# Shaping a helical minibinder against an antitoxin domain

The target is a protein annotated as containing an antitoxin Xre/MbcA/ParS-like toxin-binding domain, and the sequence used here may represent only part of it. The binder is a helical miniprotein of 86 residues.

Target sequence: MTRPDPISTSPLAKQAFDIIQHLDKLVGPAEAQMWMLRGNELLGGDNPVAAIKDRRLPDVRKAVRAVAMEKGLFAEPFLPPSQRK

Starting binder: SLSIKELARSQMKLAFRFLEIIRVNKGKSADYVFRSGAGRNLIELFIDRAAEMPGFSKEKEKELREALKTAKSKNEFKRRVEEILQ

The two are predicted to dock like this:
Amino acid sequence: MTRPDPISTSPLAKQAFDIIQHLDKLVGPAEAQMWMLRGNELLGGDNPVAAIKDRRLPDVRKAVRAVAMEKGLFAEPFLPPSQRK
Amino acid sequence: SLSIKELARSQMKLAFRFLEIIRVNKGKSADYVFRSGAGRNLIELFIDRAAEMPGFSKEKEKELREALKTAKSKNEFKRRVEEILQ
Repeated sequence: MTRPDPISTSPLAKQAFDIIQHLDKLVGPAEAQMWMLRGNELLGGDNPVAAIKDRRLPDVRKAVRAVAMEKGLFAEPFLPPSQRK
Repeated sequence: SLSIKELARSQMKLAFRFLEIIRVNKGKSADYVFRSGAGRNLIELFIDRAAEMPGFSKEKEKELREALKTAKSKNEFKRRVEEILQ
């Protein structure tokens, strides 16, 4: 008998973890983890983890797409500094 | 900016948040999820993420994994994680 994959037994948790792995590639693991815990204007001020728990995964995916667009736009100096103020 | 320990604390904070996602989704107690194979393997994934950070202590990684193996409750594990990463 095989042990179930912990993420596969909760599809919501699996999709949330996939989002972190995607962010890792966009901004690196350090920023990805902080992004998940930080209040986000595209989520009405909620952090992404809270939004996922409230079943707002599509909204979180839109917020991730915004990160991807900013990253893609900033081969140039348009991107805000990586540090927070 | 954040120190290596602060970043590791954030990975473990995410682990606890993901346990809450599983708990709510399955309608179980926090300790049920923590003791389950699913919950423990999820925590291991986040320990892996902390351990992959350049400069994170191998001794602290070992302490985190030992705490996971031996803690009898989620709250005990959380306290030990805070001590290890302080």

The site is a largely helical surface. Its nonpolar residues include Leu12, Ala13, Ala16, Phe17, Ile20, Leu37, Val49 and Ile52. Among its polar groups are Thr9, Asp24, Gln33, Lys53 and Arg55, and the target's N-terminal segment lies alongside. The binder meets this surface mainly with its first and third helices.

No affinity has been measured for these designs; every structure and outcome is a prediction. Substitutions are always in the binder, and each mutant is compared with the parent sequence, the best design up to that point.

## Phe18→Tyr and Ile21→Tyr

With tyrosine at both positions 18 and 21, predicted binding is sharply reduced. In the parent, Phe18 rests against the target's Ala16, Phe17 and Ile20, while Ile21 lies among its Leu12, Ala13, Ile52 and Lys53. The mutant cannot be placed reliably on the target. These mostly nonpolar surroundings may suit neither a buried hydroxyl nor a ring in place of isoleucine, although the two effects cannot be separated.

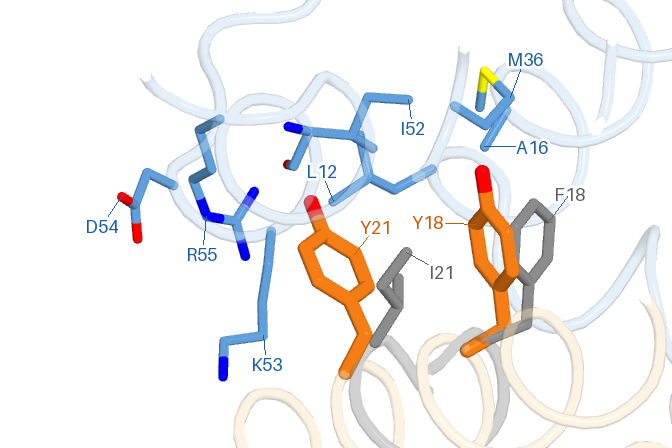
Phe18→Tyr and Ile21→Tyr laid onto the parent's pose near target Leu12, Ala16 and Ile52, with old side chains gray, new ones orange and target residues blue. In every panel, a dashed line is a polar contact in that particular model; the text counts only contacts that most of the models share.

## Ser10→Tyr, Gln11→Asn, Lys13→Leu and Arg49→Asn

The mutant carrying Tyr10, Asn11, Leu13 and Asn49 is far less likely to bind, by the model. The parent's Ser10 and Gln11 meet target Gln33, Gln11 through hydrogen bonds, and its Lys13 touches target Leu37. Binder Arg49 lies against target Phe17 and forms a salt bridge with target Asp24. No dependable binding mode emerges for the mutant. Asparagine is shorter than either residue it replaces and has no charge, so lost reach and charge pairing are plausible causes.

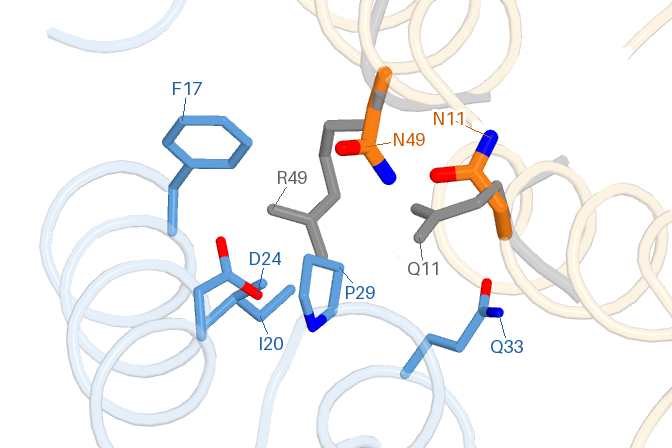
Gln11→Asn and Arg49→Asn superposed on the parent's pose, with target Phe17, Asp24 and Gln33.

## Leu7→Ala, Ser10→Ala, Leu14→Val and Phe18→Tyr

Combining alanines at 7 and 10 with Val14 and Tyr18 makes the modelled interface deteriorate badly. The parent's Leu7, Ser10 and Leu14 together cover target Ala30, Gln33 and Leu37. Shrinking them probably thins this patch, while Tyr18 again brings a hydroxyl to a nonpolar surface. The mutant's position is too uncertain to show which matters most.

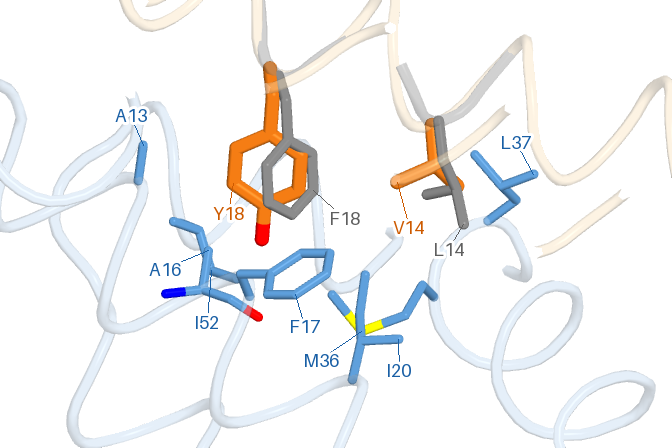
Leu14→Val and Phe18→Tyr laid onto the parent's pose, near target Phe17, Ile20, Met36 and Leu37.

## Ala50→Leu

Leucine in place of Ala50 improves predicted binding. Neither side chain keeps a steady contact with the target, and the differences appear elsewhere. Binder Leu14 now reaches target Ile20 and Met36, and binder Ile22 meets target Ser10, although binder Gln11 loses a backbone hydrogen bond with target Gln33. The larger residue on the third helix may act indirectly, by adjusting how the helices sit together. This mutant becomes the parent sequence.

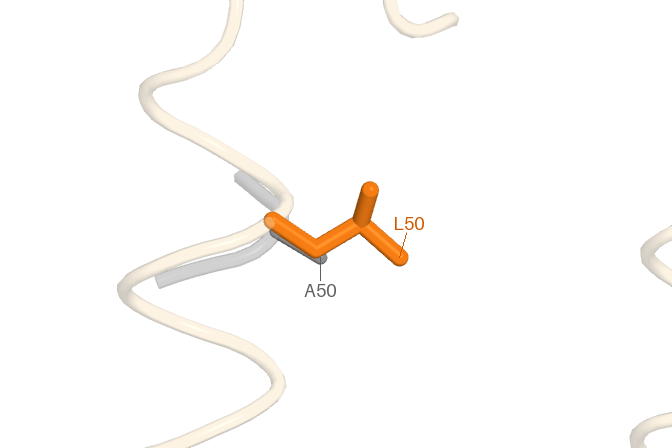
Ala50→Leu, with no target residue near enough to be drawn.

## Phe18→Tyr, Lys26→Gln, Phe46→Tyr and Arg49→Ile

When Tyr18, Gln26, Tyr46 and Ile49 enter together, predicted binding falls steeply. In the parent, Phe18, Phe46 and Arg49 converge on target Phe17, and Lys26 hydrogen-bonds to the backbone of target Thr9. The model finds no convincing arrangement for the mutant. Adding hydroxyls around the aromatic cluster while removing the partner of target Asp24 could explain this, but no one substitution can be blamed.

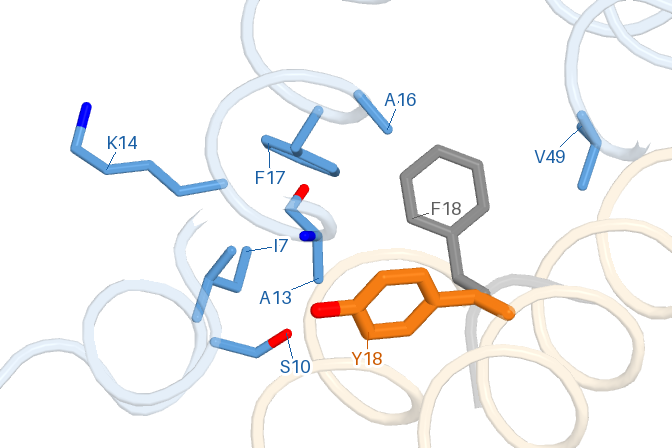
Phe18→Tyr superposed on the parent's pose, beside target Ala13, Ala16 and Phe17.

## Val24→Ile

Enlarging Val24 to isoleucine leaves the binder much less likely to bind, by the model. Valine only grazes target Lys53, and isoleucine grazes both Lys53 and Arg55. These marginal contacts do not explain so large an effect from one added methylene group. The parent keeps valine.

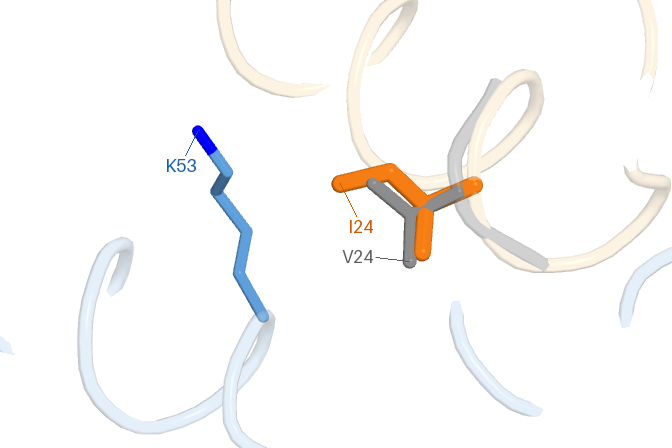
Val24→Ile next to target Lys53.

## Lys26→Gln

With glutamine replacing Lys26 on its own, predicted binding is essentially unchanged. Lysine touches target Thr9 and hydrogen-bonds to its backbone, and glutamine also finds a hydrogen bond to Thr9. A positive charge therefore seems unnecessary here, and the earlier loss in a mutant containing Gln26 probably arose from its other substitutions. Lysine stays.

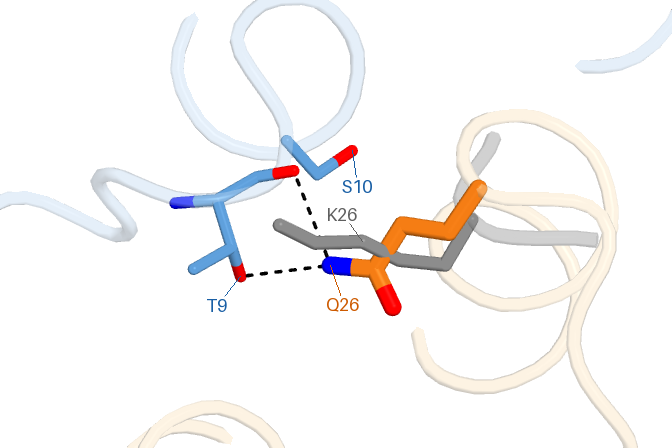
Lys26→Gln beside target Thr9 and Ser10.

## Asn25→Asp and Ala71→Ser

Aspartate at 25, paired with serine at 71, improves the modelled interface. The parent's Asn25 hydrogen-bonds to target Ser10. Asp25 keeps that bond, nestles against target Ser10 and Leu12, hydrogen-bonds to the Leu12 backbone and forms a salt bridge with target Arg55. Binder Glu20 also comes against target Lys53.

A carboxylate is well suited to accepting a backbone amide's hydrogen while pairing with a nearby arginine. Position 71 lies in a loop with no lasting target contact, so Asp25 is the likelier source of the gain, though it is not tested alone. Both substitutions are carried forward.

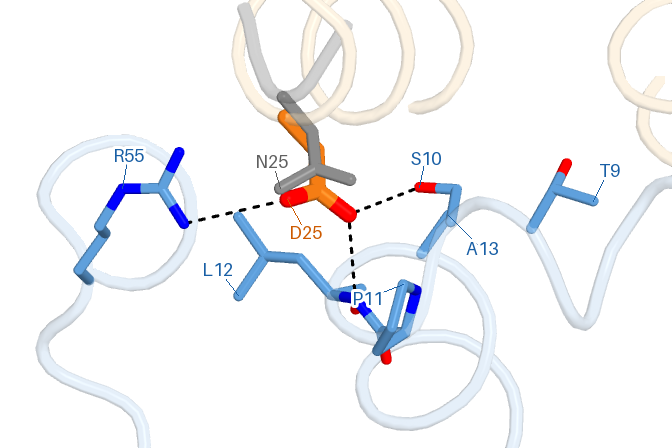
Asn25→Asp among target Ser10, Leu12 and Arg55.

## Asp25→Pro

Predicted binding is reduced when proline replaces Asp25. The contacts with target Ser10, Leu12 and Arg55 disappear, and binder Lys26 loses its bond to the backbone of target Thr9. Binder Phe18 gains a contact with target Val49, but binder Arg23 now lies near the like-charged target Arg55. Proline has no polar side-chain group and may also distort the helix. The result supports a real role for the aspartate, which is retained.

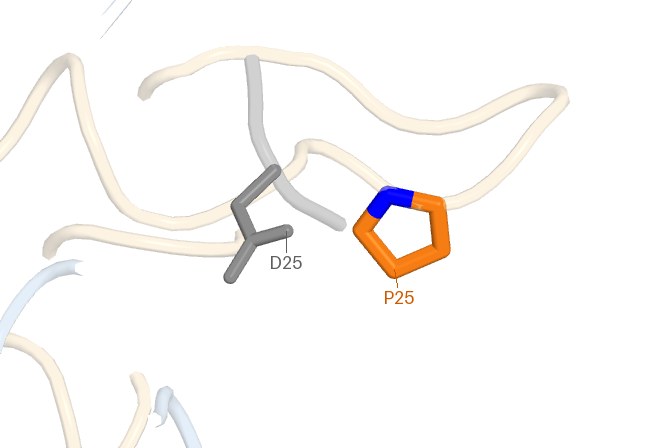
Asp25→Pro with the parent laid onto the mutant's pose and no target residue close enough to draw.

## Lys26→Thr

Threonine at position 26 makes no appreciable difference to predicted binding. It touches target Thr9 without the backbone hydrogen bond that lysine makes. Meanwhile, binder Asn41 bonds to the backbone of target Pro4, and binder Glu44 pairs with target Arg3. These gains may offset the loss, or the bond may simply be worth little. The parent sequence stands.

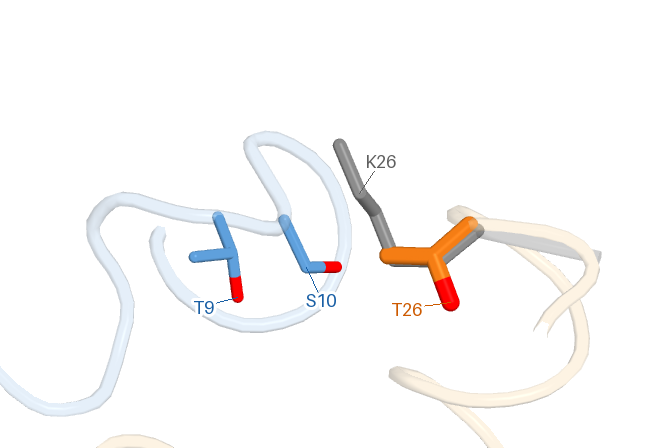
Lys26→Thr beside target Thr9 and Ser10.

## Arg17→Phe, Asp25→Phe, Ala38→Met and Leu45→Met

Phenylalanines at 17 and 25, together with methionines at 38 and 45, greatly reduce predicted binding. The parent's Arg17, Ala38 and Leu45 touch target Val49, Pro6 and Phe17, respectively, whereas the mutant has no well-defined placement. Phe25 cannot reproduce the aspartate's hydrogen bonds or salt bridge, which makes it a reasonable suspect. Added nonpolar bulk does not by itself appear to favor this site.

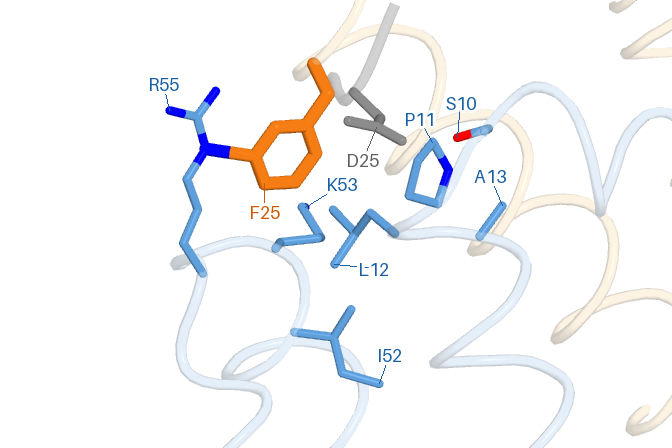
Asp25→Phe near target Ser10, Leu12 and Arg55.

## Leu14→Glu, Arg17→Met, Ile22→Val and Arg49→Lys

The modelled interface deteriorates severely with Glu14, Met17, Val22 and Lys49. Leu14 spans target Ile20, Gln33, Met36 and Leu37, but glutamate merely brushes Ile20. Val22 keeps target Ser10 and loses Ala13. Lys49, although still positive, makes neither arginine's salt bridge with target Asp24 nor its hydrogen bond to the Pro29 backbone.

The binder shifts, and its Leu7 loses hold of target Ala30 and Gln33. Met17 adds a contact with target Ile20, yet this and other small gains evidently do not compensate. A charge on the nonpolar patch and the lost arginine interactions are both likely contributors.

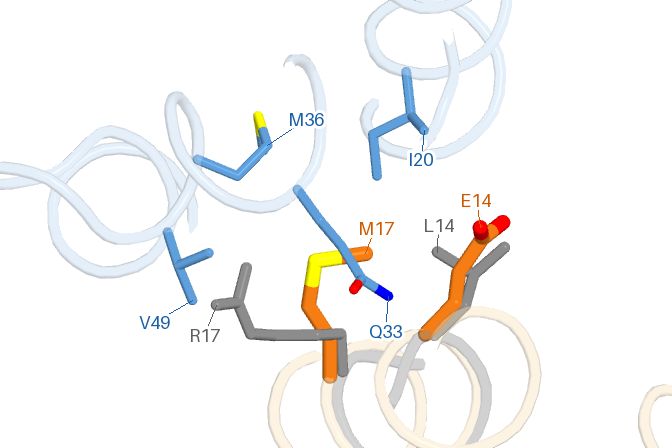
Leu14→Glu and Arg17→Met near target Ile20, Gln33, Met36 and Val49, with the parent laid onto the mutant's pose.

## Ala38→Lys and Phe46→Met

A binder with Lys38 and Met46 is less likely to bind, by the model. Ala38 touches target Pro6, whereas lysine meets Thr9 instead. Met46 retains target Phe17 but gives up Ile20, and binder Gln11 loses a hydrogen bond to target Gln33. Either the long, charged residue at 38 or the loss of a flat ring at 46 could be responsible. Neither substitution is kept.

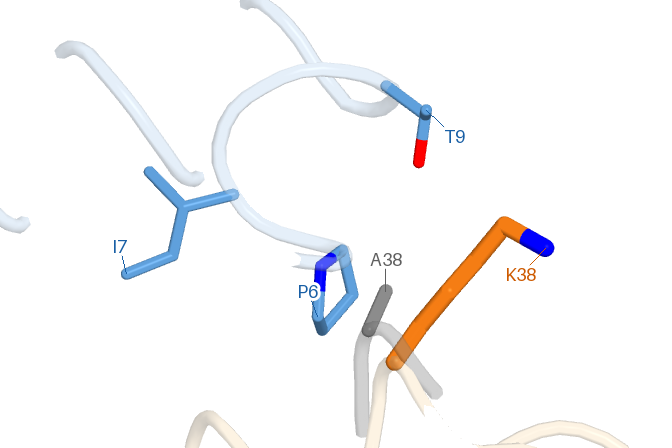
Ala38→Lys alongside target Pro6, Ile7 and Thr9.

## Leu7→Asn, Arg17→Glu, Asn41→Glu and Lys62→Arg

Introducing Asn7, Glu17, Glu41 and Arg62 improves predicted binding. Glu17 preserves arginine's contact with target Val49 and adds a salt bridge to target Lys53, so the reversed charge appears to complement this edge. Where Asn41 touched target Pro6, Glu41 lies against target Ile7 and hydrogen-bonds to its backbone.

Nearby contacts rearrange as well. Binder Ala38 trades its contact with target Pro6 for a main-chain hydrogen bond with target Asp5. Binder Lys26 forms a salt bridge with the same aspartate and bonds to target Thr9 in place of its former backbone bond.

Asn7 only skims target Ala30 and Gln33, which leucine engaged more fully, and position 62 makes no steady contact. The glutamates offer the most direct explanation, but the gain belongs to the whole set, which becomes the parent sequence.

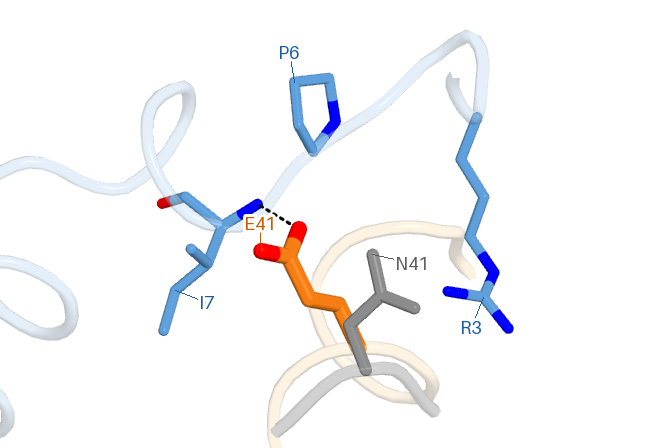
Asn41→Glu near target Arg3, Pro6 and Ile7.

## Phe46→His

Exchanging Phe46 for histidine leaves predicted binding about the same. Both rings rest on target Phe17, although binder Gln11 loses a contact with target Gln33 in the mutant. A smaller, more polar ring seems sufficient at this position in the present parent. With no gain, phenylalanine remains.

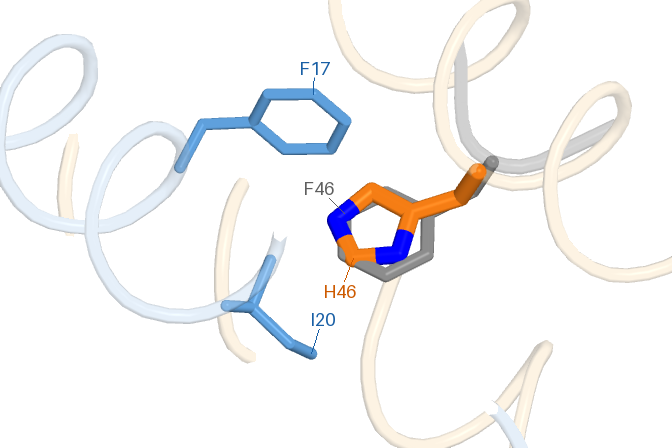
Phe46→His beside target Phe17 and Ile20.

## Glu20→Asn

Asparagine in place of binder Glu20 has no clear effect on the modelled interface. Each side chain makes only glancing contact with target Lys53. An opposite charge nearby seems to contribute little unless it forms a close pair. The substitution is not adopted.

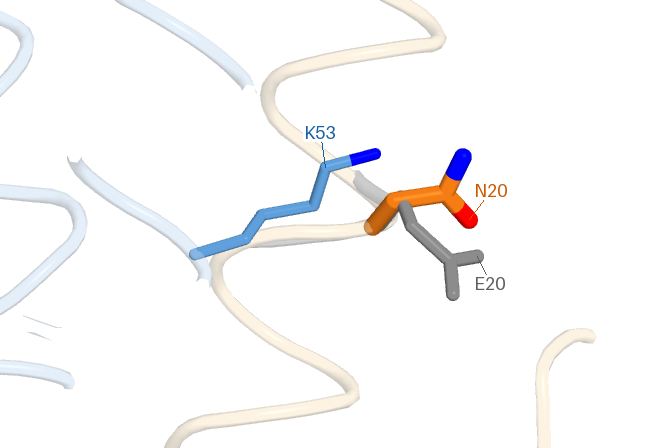
Glu20→Asn next to target Lys53.

## Arg40→Val and Arg49→Glu

Replacing these arginines with Val40 and Glu49 strongly reduces predicted binding. Position 40 has no persistent target contact before or after. Arg49, however, lies across target Phe17 and Ile20 and pairs with Asp24, and glutamate keeps none of these interactions. Binder Leu14 and Phe18 also lose target Met36, and binder Lys26 loses its salt bridge with target Asp5. Repulsion between Glu49 and target Asp24 is a likely cause, though an indirect effect of Val40 cannot be excluded.

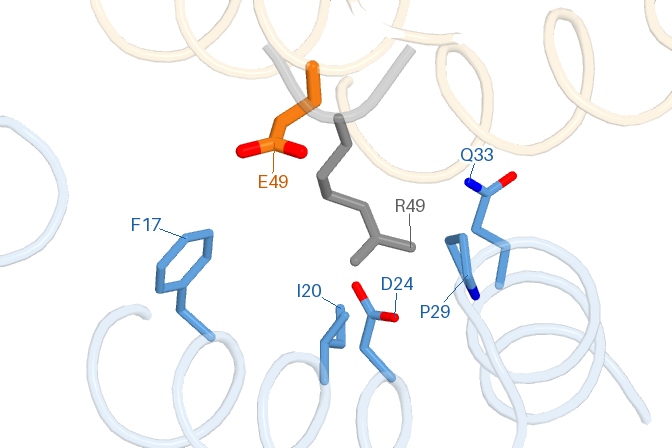
Arg49→Glu near target Phe17, Ile20 and Asp24.

## The resulting design

The best design carries Leu7→Asn, Arg17→Glu, Asn25→Asp, Asn41→Glu, Ala50→Leu, Lys62→Arg and Ala71→Ser. Its predicted binding is much improved over the starting binder's, and its interface is modelled with confidence.

Final binder: SLSIKENARSQMKLAFEFLEIIRVDKGKSADYVFRSGAGRELIELFIDRLAEMPGFSKEKERELREALKTSKSKNEFKRRVEEILQ

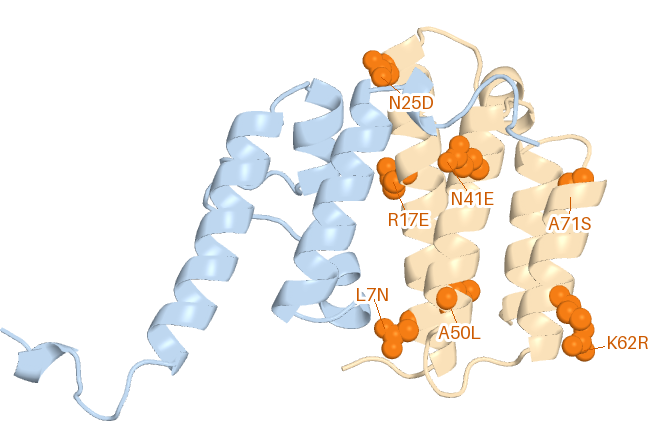
The final complex, with the target pale blue, the binder pale orange and the side chains that differ from the start as orange spheres.

## What the target asks of a binder

The predictions favor a nonpolar center. Binder Leu14, Phe18, Ile21 and Ile22 cover a surface running from target Leu12 and Ala13 to Met36 and Leu37, while binder Leu45 and Phe46 meet target Phe17. Mutants that put tyrosine at 18 or 21, or valine or glutamate at 14, all fare poorly, although always with other substitutions present. Leucine at 50 seems to support the interface indirectly.

Around this center, the model prefers charges matched to their local partners: aspartate at 25 for target Arg55 and the Ser10–Leu12 stretch, glutamate at 17 for target Lys53, and arginine at 49 for target Asp24. Every mutant lacking Arg49 suffers a large predicted loss, even one with lysine there, though none changes that position alone. Glutamate at 41, with Ala38, Glu44 and Lys26, engages the target's N-terminal segment.

There is some latitude at binder positions 20, 26 and 46, which accept asparagine, glutamine or threonine, and histidine, respectively. The predictions argue against proline at 25, isoleucine at 24 and an acidic residue at 49, and against trading the polar contacts of the rim for nonpolar bulk.